# Designing a nanobody against a ubiquitin related modifier 1 family protein

The target is a ubiquitin related modifier 1 family protein from Ruminiclostridium papyrosolvens.

Target sequence: MVNVEVSKAICDIGTRQIENSNITISEMLNLLSQESEVFRRNVFTEENEISSHILIFVNSSDYRAKGGADYVLNDNDDIKILALLGGG

Starting nanobody: DVQLVESGGGLVNPGGSLRLSCAASGRTFSRSIMGWFRQAPGKEREFVVAIDSGGATADAVSLEGRFTISRDNAKNTVYLQINSLRPEDTAVYYCASPGPYYSSGDKDVDTNQYWGQGTLVTVSS

Residues are numbered sequentially along each chain, without an antibody numbering scheme. All structures and binding outcomes here are computed, and none has been measured.

The starting binder uses both framework and loops. Its framework Phe37 rests against the target's Phe57 and Ser60, Phe47 against Phe57 and Leu82, and Val61 against Ser7. In CDR2, Asp52, Ala56 and Ala58 gather around the target's Leu84, while Gly54 and Thr57 form backbone hydrogen bonds with its C-terminal tail. In CDR3, Pro98 meets the target's Phe57 and Gln113 hydrogen-bonds to its Ser61.

Each candidate mutates the current lead, initially this starting design, and is compared with it.

1. Q: The binder's CDR3 Pro98 lies against the target's Phe57, and Tyr102 grazes its Arg64. What does P98A+Y102E do?

A: It is predicted to weaken binding greatly, and no reliable pose emerges. Alanine may cover Phe57 less well, but the two mutations cannot be judged separately.

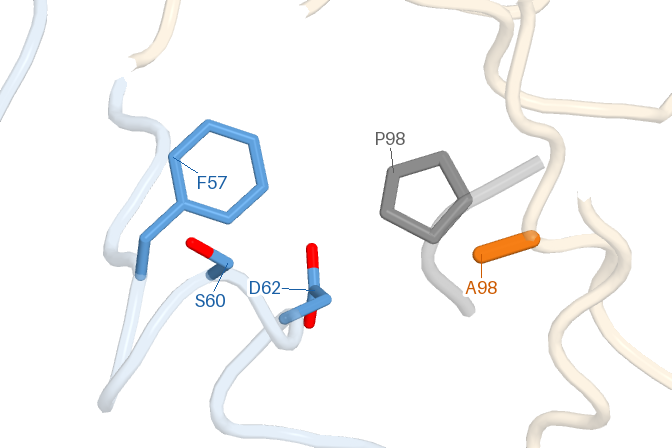
P98A near the target's Phe57, Ser60 and Asp62, with the old side chain gray, the new one orange and target residues blue. Here and below, any dashes link polar atoms that lie close in one sampled model; the description keeps to bonds found in a majority of the models.

2. Q: What follows from G55D, at a CDR2 glycine that just reaches the target's Gly87?

A: A large predicted loss, with no dependable placement of the binder. This version of the loop may need glycine's flexibility or small size.

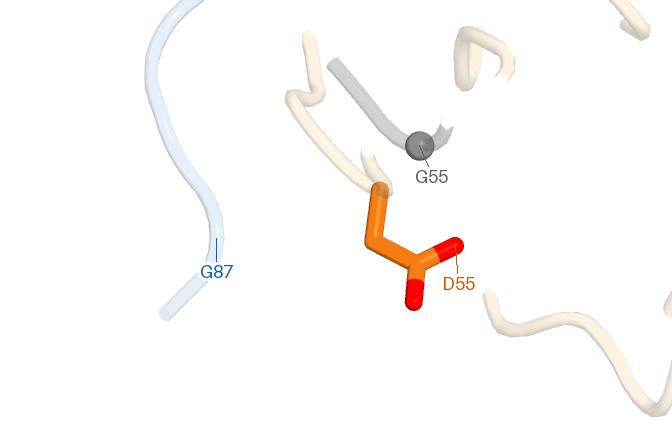
G55D beside the target's Gly87.

3. Q: In CDR2, Ala50 brushes the target's Leu55, and Thr57 shares a backbone hydrogen bond with its Leu85. How does A50L+T57V fare?

A: The modelled interface deteriorates, and the pose is uncertain. Leucine could crowd position 50, though neither mutation is isolated.

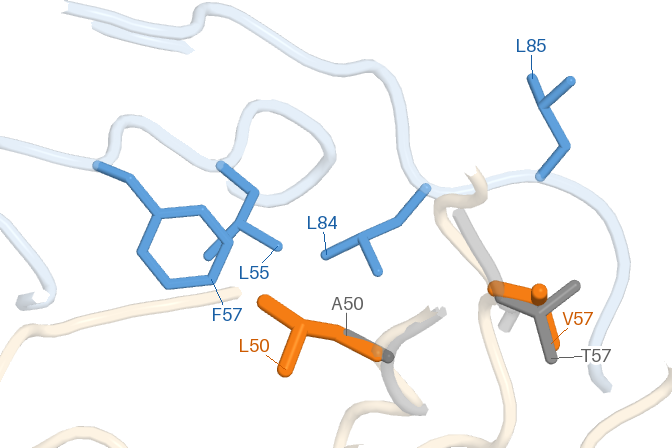
A50L+T57V with the target's Leu55, Phe57, Leu84 and Leu85.

4. Q: The backbone of CDR2 Gly54 hydrogen-bonds to that of the target's Gly88. What is the effect of G54E?

A: This candidate is a better predicted binder and becomes the current lead. Glu54 keeps the backbone bond, while the binder's Val61 leaves the target's Ser7. These contacts do not explain the gain.

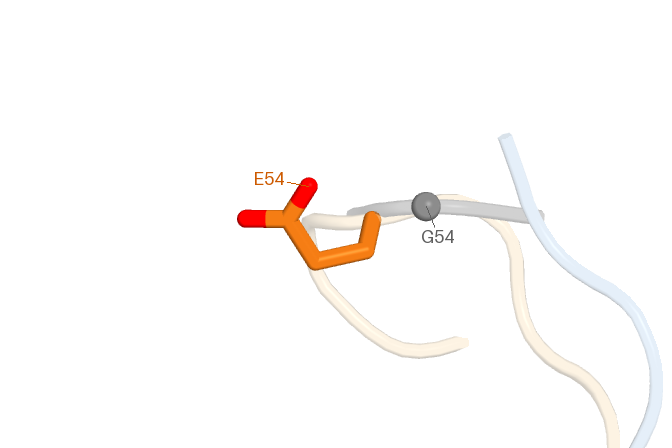
G54E, with no target residue near enough to draw.

5. Q: With Glu54 in place, Gly55 still skims the target's Gly87 and Thr57 bonds to its Leu85 backbone. What about G55D+T57V?

A: The pair brings a large predicted loss and no trustworthy pose. Asp55 is the likelier cause, given its earlier showing alone.

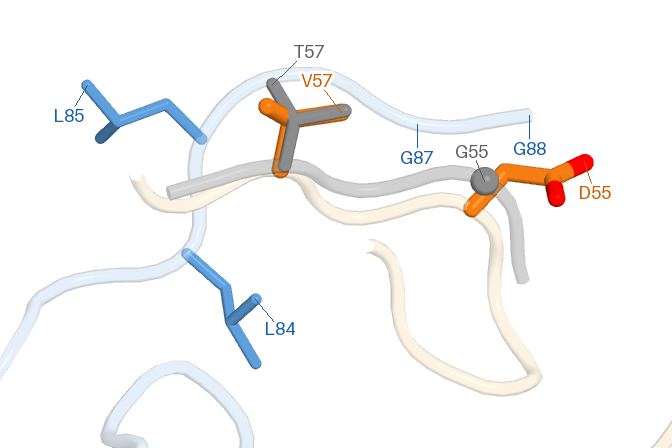
G55D+T57V with the target's Leu84, Leu85, Gly87 and Gly88.

6. Q: What does G55D alone do to this lead, again replacing the glycine beside the target's Gly87?

A: The modelled interface deteriorates sharply and the binder has no settled position. Asp55 is therefore enough to account for the previous result.

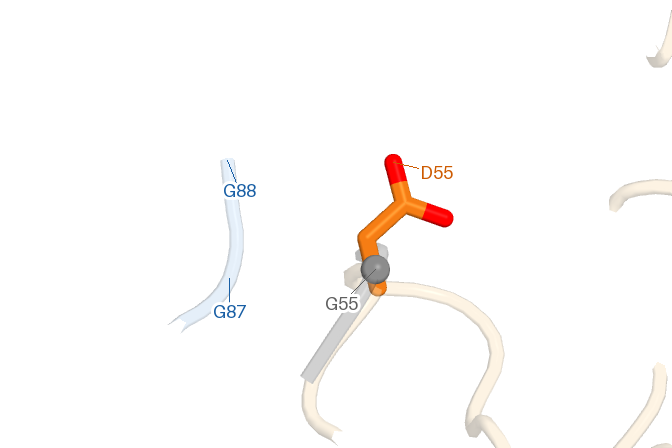
G55D near the target's Gly87 and Gly88.

7. Q: CDR2 Ala50 lightly touches the target's Leu55, as CDR3 Thr111 does its Ala65. How does A50S+T111L compare?

A: It is a far poorer predicted binder, without a credible pose. A hydroxyl beside Leu55 or extra bulk by the target's short helix could be responsible.

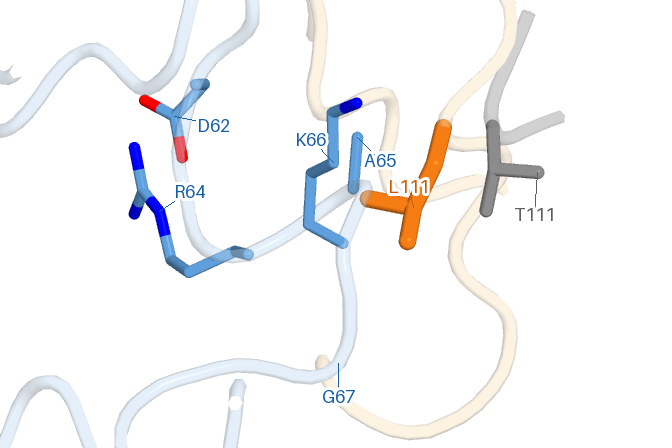
T111L near the target's Asp62, Arg64 and Ala65.

8. Q: Thr57 bonds to the backbone of the target's Leu85, while Pro98 contacts its Phe57 and shares a backbone bond with its Asp62. What comes of T57V+P98M?

A: It is predicted to strengthen binding greatly and becomes the current lead. Val57 keeps its backbone bond, and Met98 lies against both Phe57 and Asp62, without proline's bond. The binder's Thr111 now contacts the target's Arg64 and hydrogen-bonds to its backbone. Gln113 trades its bond to Ser61 for one to the Asp62 backbone, and Phe47 loses a contact with the target's Lys80. Flexible, nonpolar methionine may fit the aromatic ring and let CDR3 settle, while valine suits an extended backbone, but the credit belongs to the pair.

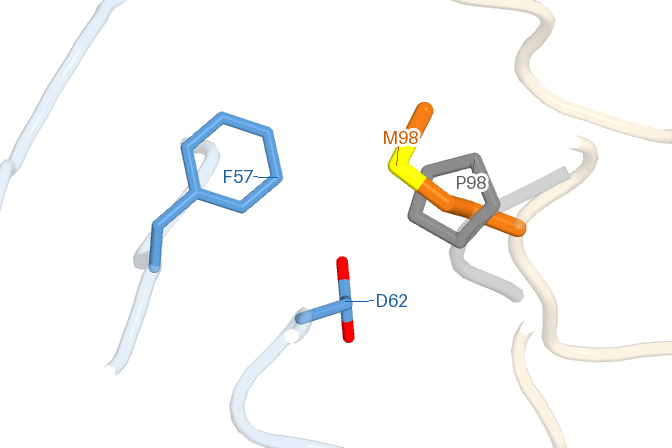
P98M with the target's Phe57 and Asp62.

9. Q: Ala50 grazes the target's Leu55 and Leu84, and CDR3 Pro100 rests on its Arg64. What does A50D+P100I produce?

A: A large predicted loss, with the binder in a different pose. There Asp50 sits against the like-charged Asp62 of the target, and Ile100 meets Phe57 and Lys80. A charge beside two leucines plausibly disfavors the original arrangement, though Ile100 may contribute.

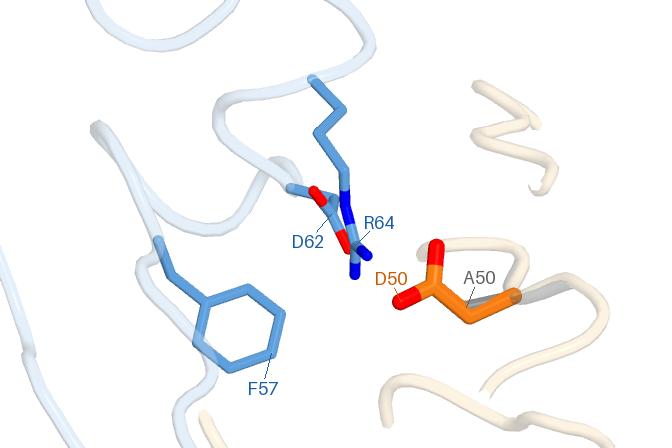
A50D with the target's Phe57, Asp62 and Arg64.

10. Q: CDR1 Ile33 contacts the target's Leu55. CDR3 Gln113 lies against its Ser61 and bonds to the backbones of Ser60 and Asp62. How does I33Y+Q113H do?

A: It is predicted to weaken binding severely, leaving the pose unresolved. Tyrosine may be too bulky, or histidine may be unable to reproduce the glutamine's hydrogen bonds.

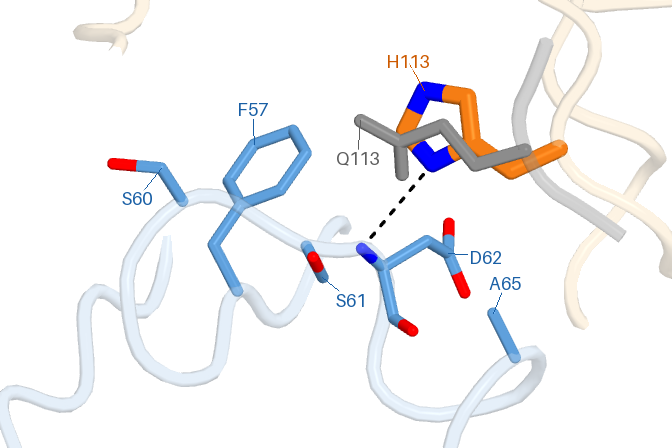
Q113H among the target's Phe57, Ser60, Ser61, Asp62 and Ala65.

11. Q: CDR3 Asp108 has no lasting contact with the target. What does D108E do?

A: Predicted binding is about the same, and the lead stays. Glu108 also makes no steady contact, so the added length probably has nothing to act on.

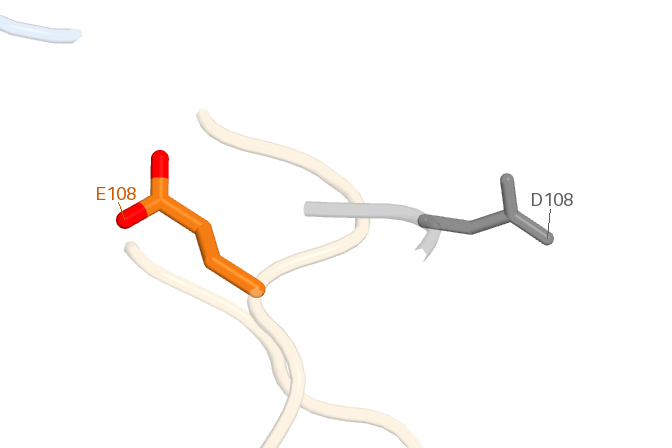
D108E, with no target residue within drawing range.

12. Q: The binder's Val57 holds the target's Leu85 through a backbone bond. What happens with V57I?

A: The modelled interface is essentially unchanged, and the mutation is not kept. Ile57 makes the same bond, as threonine and valine did, suggesting that these beta-branched residues all present the backbone suitably.

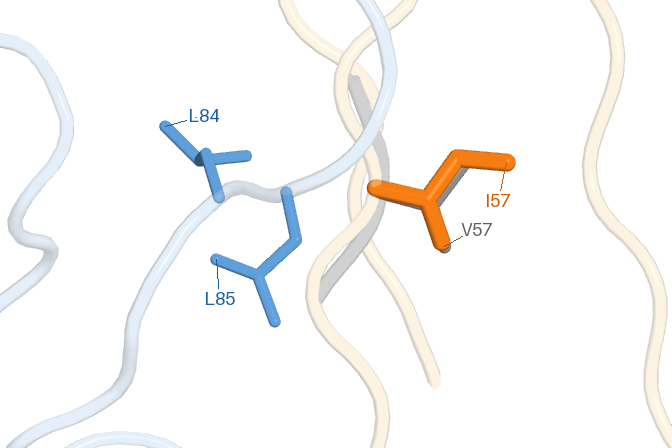
V57I beside the target's Leu84 and Leu85.

13. Q: CDR2 Ala58 sits on the target's Leu84, and the backbone of CDR3 Gly99 hydrogen-bonds to its Arg64. What is the result of A58S+G99D?

A: The candidate is a much poorer predicted binder. It docks differently, with Ser58 against the target's Asp62 and Arg64, and Asp99 making no stable contact. Added polarity by Leu84 or lost flexibility in CDR3 could each upset the earlier fit.

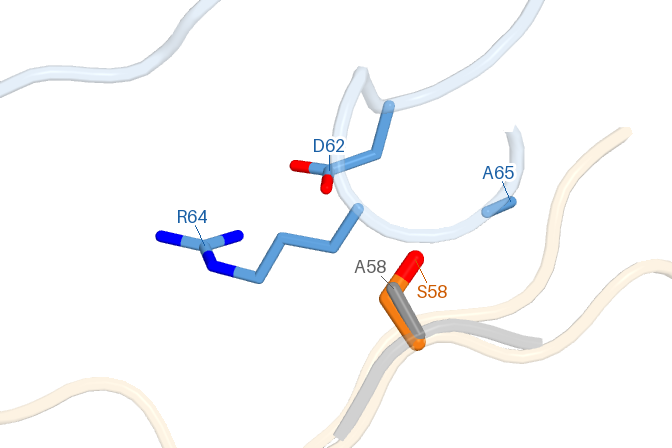
A58S with the target's Asp62, Arg64 and Ala65.

14. Q: CDR2 Ala56 nestles against the target's Leu84 and Leu85. How does A56G fare?

A: There is no appreciable predicted gain or loss, so the lead stands. Gly56 only skims the target from Leu84 to Gly87, which suggests that the alanine methyl contributes little.

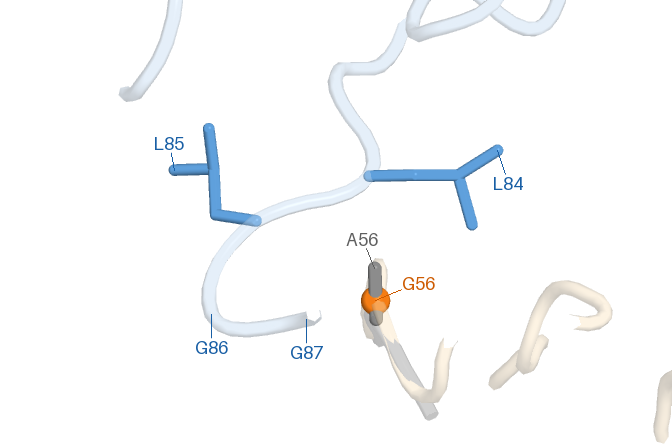
A56G alongside the target's Leu84, Leu85, Gly86 and Gly87.

15. Q: The binder's Ile33 meets the target's Leu55, and Pro100 meets its Arg64. What does I33F+P100L bring?

A: The modelled interface deteriorates greatly, with no reliable pose. A second loss involving an aromatic at 33 hints at limited room, although both came with another mutation.

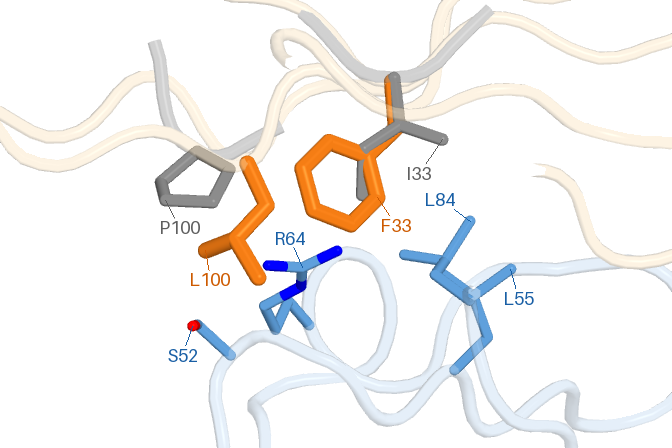
I33F+P100L with the target's Ser52, Leu55, Arg64 and Leu84.

16. Q: What does P100R do by itself, at the proline resting on the target's Arg64?

A: Predicted binding holds roughly level, and the lead is unchanged. Arg100 makes only glancing contact with Arg64. Proline is thus dispensable here, which points tentatively to the partner mutations in candidates 9 and 15.

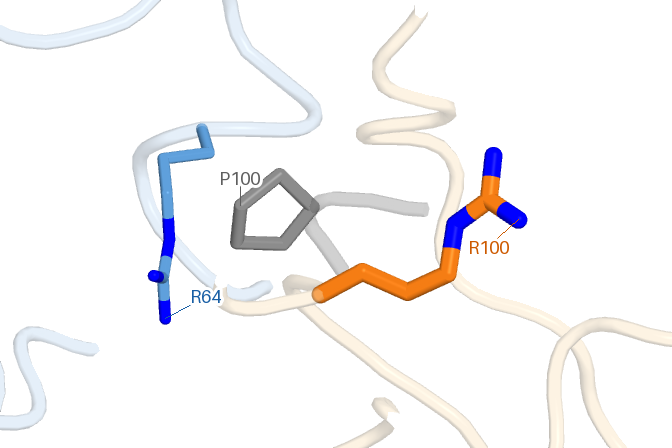
P100R near the target's Arg64.

17. Q: Ile33 lies against the target's Leu55, and Gly55 brushes its Leu85 and Gly87. What is the outcome of I33L+G55D?

A: The modelled interface improves, making this the current lead. Leu33 keeps the Leu55 contact, and Asp55 just reaches Gly87. The binder's Thr111 no longer packs against the target's Arg64. Leucine may fit better, but neither mutation is isolated and the contacts offer no clear explanation. The earlier cost of Asp55 evidently depends on context, since this candidate also has Leu33, Val57 and Met98.

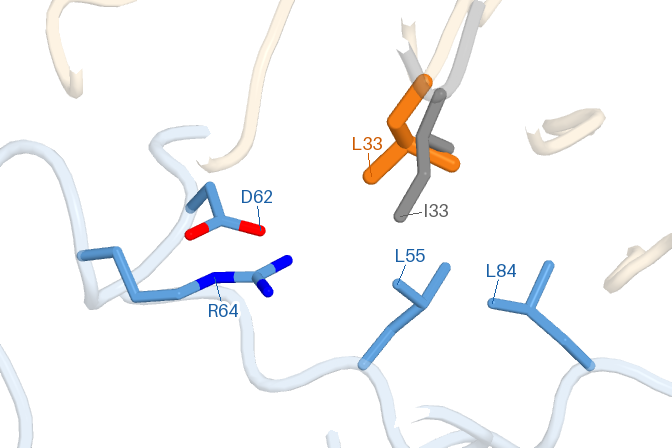
I33L with the target's Leu55, Asp62, Arg64 and Leu84.

The best design overall is candidate 17, carrying I33L+G54E+G55D+T57V+P98M. It is a far better predicted binder than the start, and its interface is modelled with confidence.

Final nanobody: DVQLVESGGGLVNPGGSLRLSCAASGRTFSRSLMGWFRQAPGKEREFVVAIDSEDAVADAVSLEGRFTISRDNAKNTVYLQINSLRPEDTAVYYCASMGPYYSSGDKDVDTNQYWGQGTLVTVSS

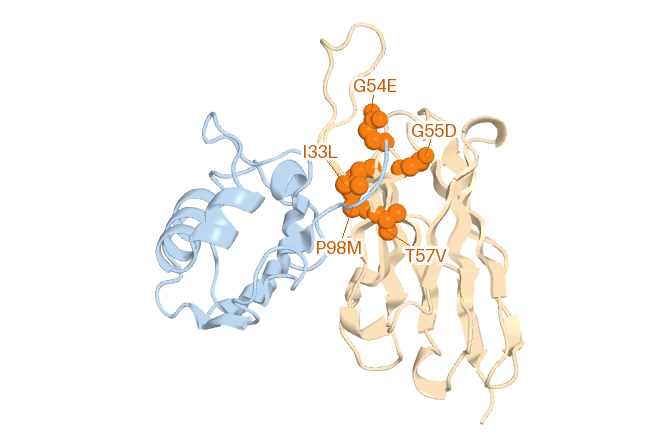
The final complex, with the target pale blue, the binder pale orange and side chains that differ from the start as orange spheres.

What does this target want from a binder? The predictions favor nonpolar cover for its Leu55, Phe57, Leu82 and Leu84. The binder supplies this with an aliphatic residue at 33, framework Phe37 and Phe47, a small Ala58 and the flexible Met98, which arrived with Val57 in the one large gain.

They also favor hydrogen bonds to the target's backbone. Binder positions 54 and 57 hold the tail at Gly88 and Leu85, with glutamate preferred to glycine at 54 and valine or isoleucine serving equally at 57. The binder's Gln113 bonds to the target's loop at Ser60 and Asp62, while framework Arg45 and Trp115 also engage Ser60.

The predictions argue against aromatics at 33 and against replacing Ala50, Ala58, Gly99 or Gln113, although all this evidence comes from paired mutations. Gly56, Arg100 and Glu108 are tolerated without predicted benefit. Asp55 is disfavored in the early leads and accepted in the final combination, so it should be transferred only with its surroundings.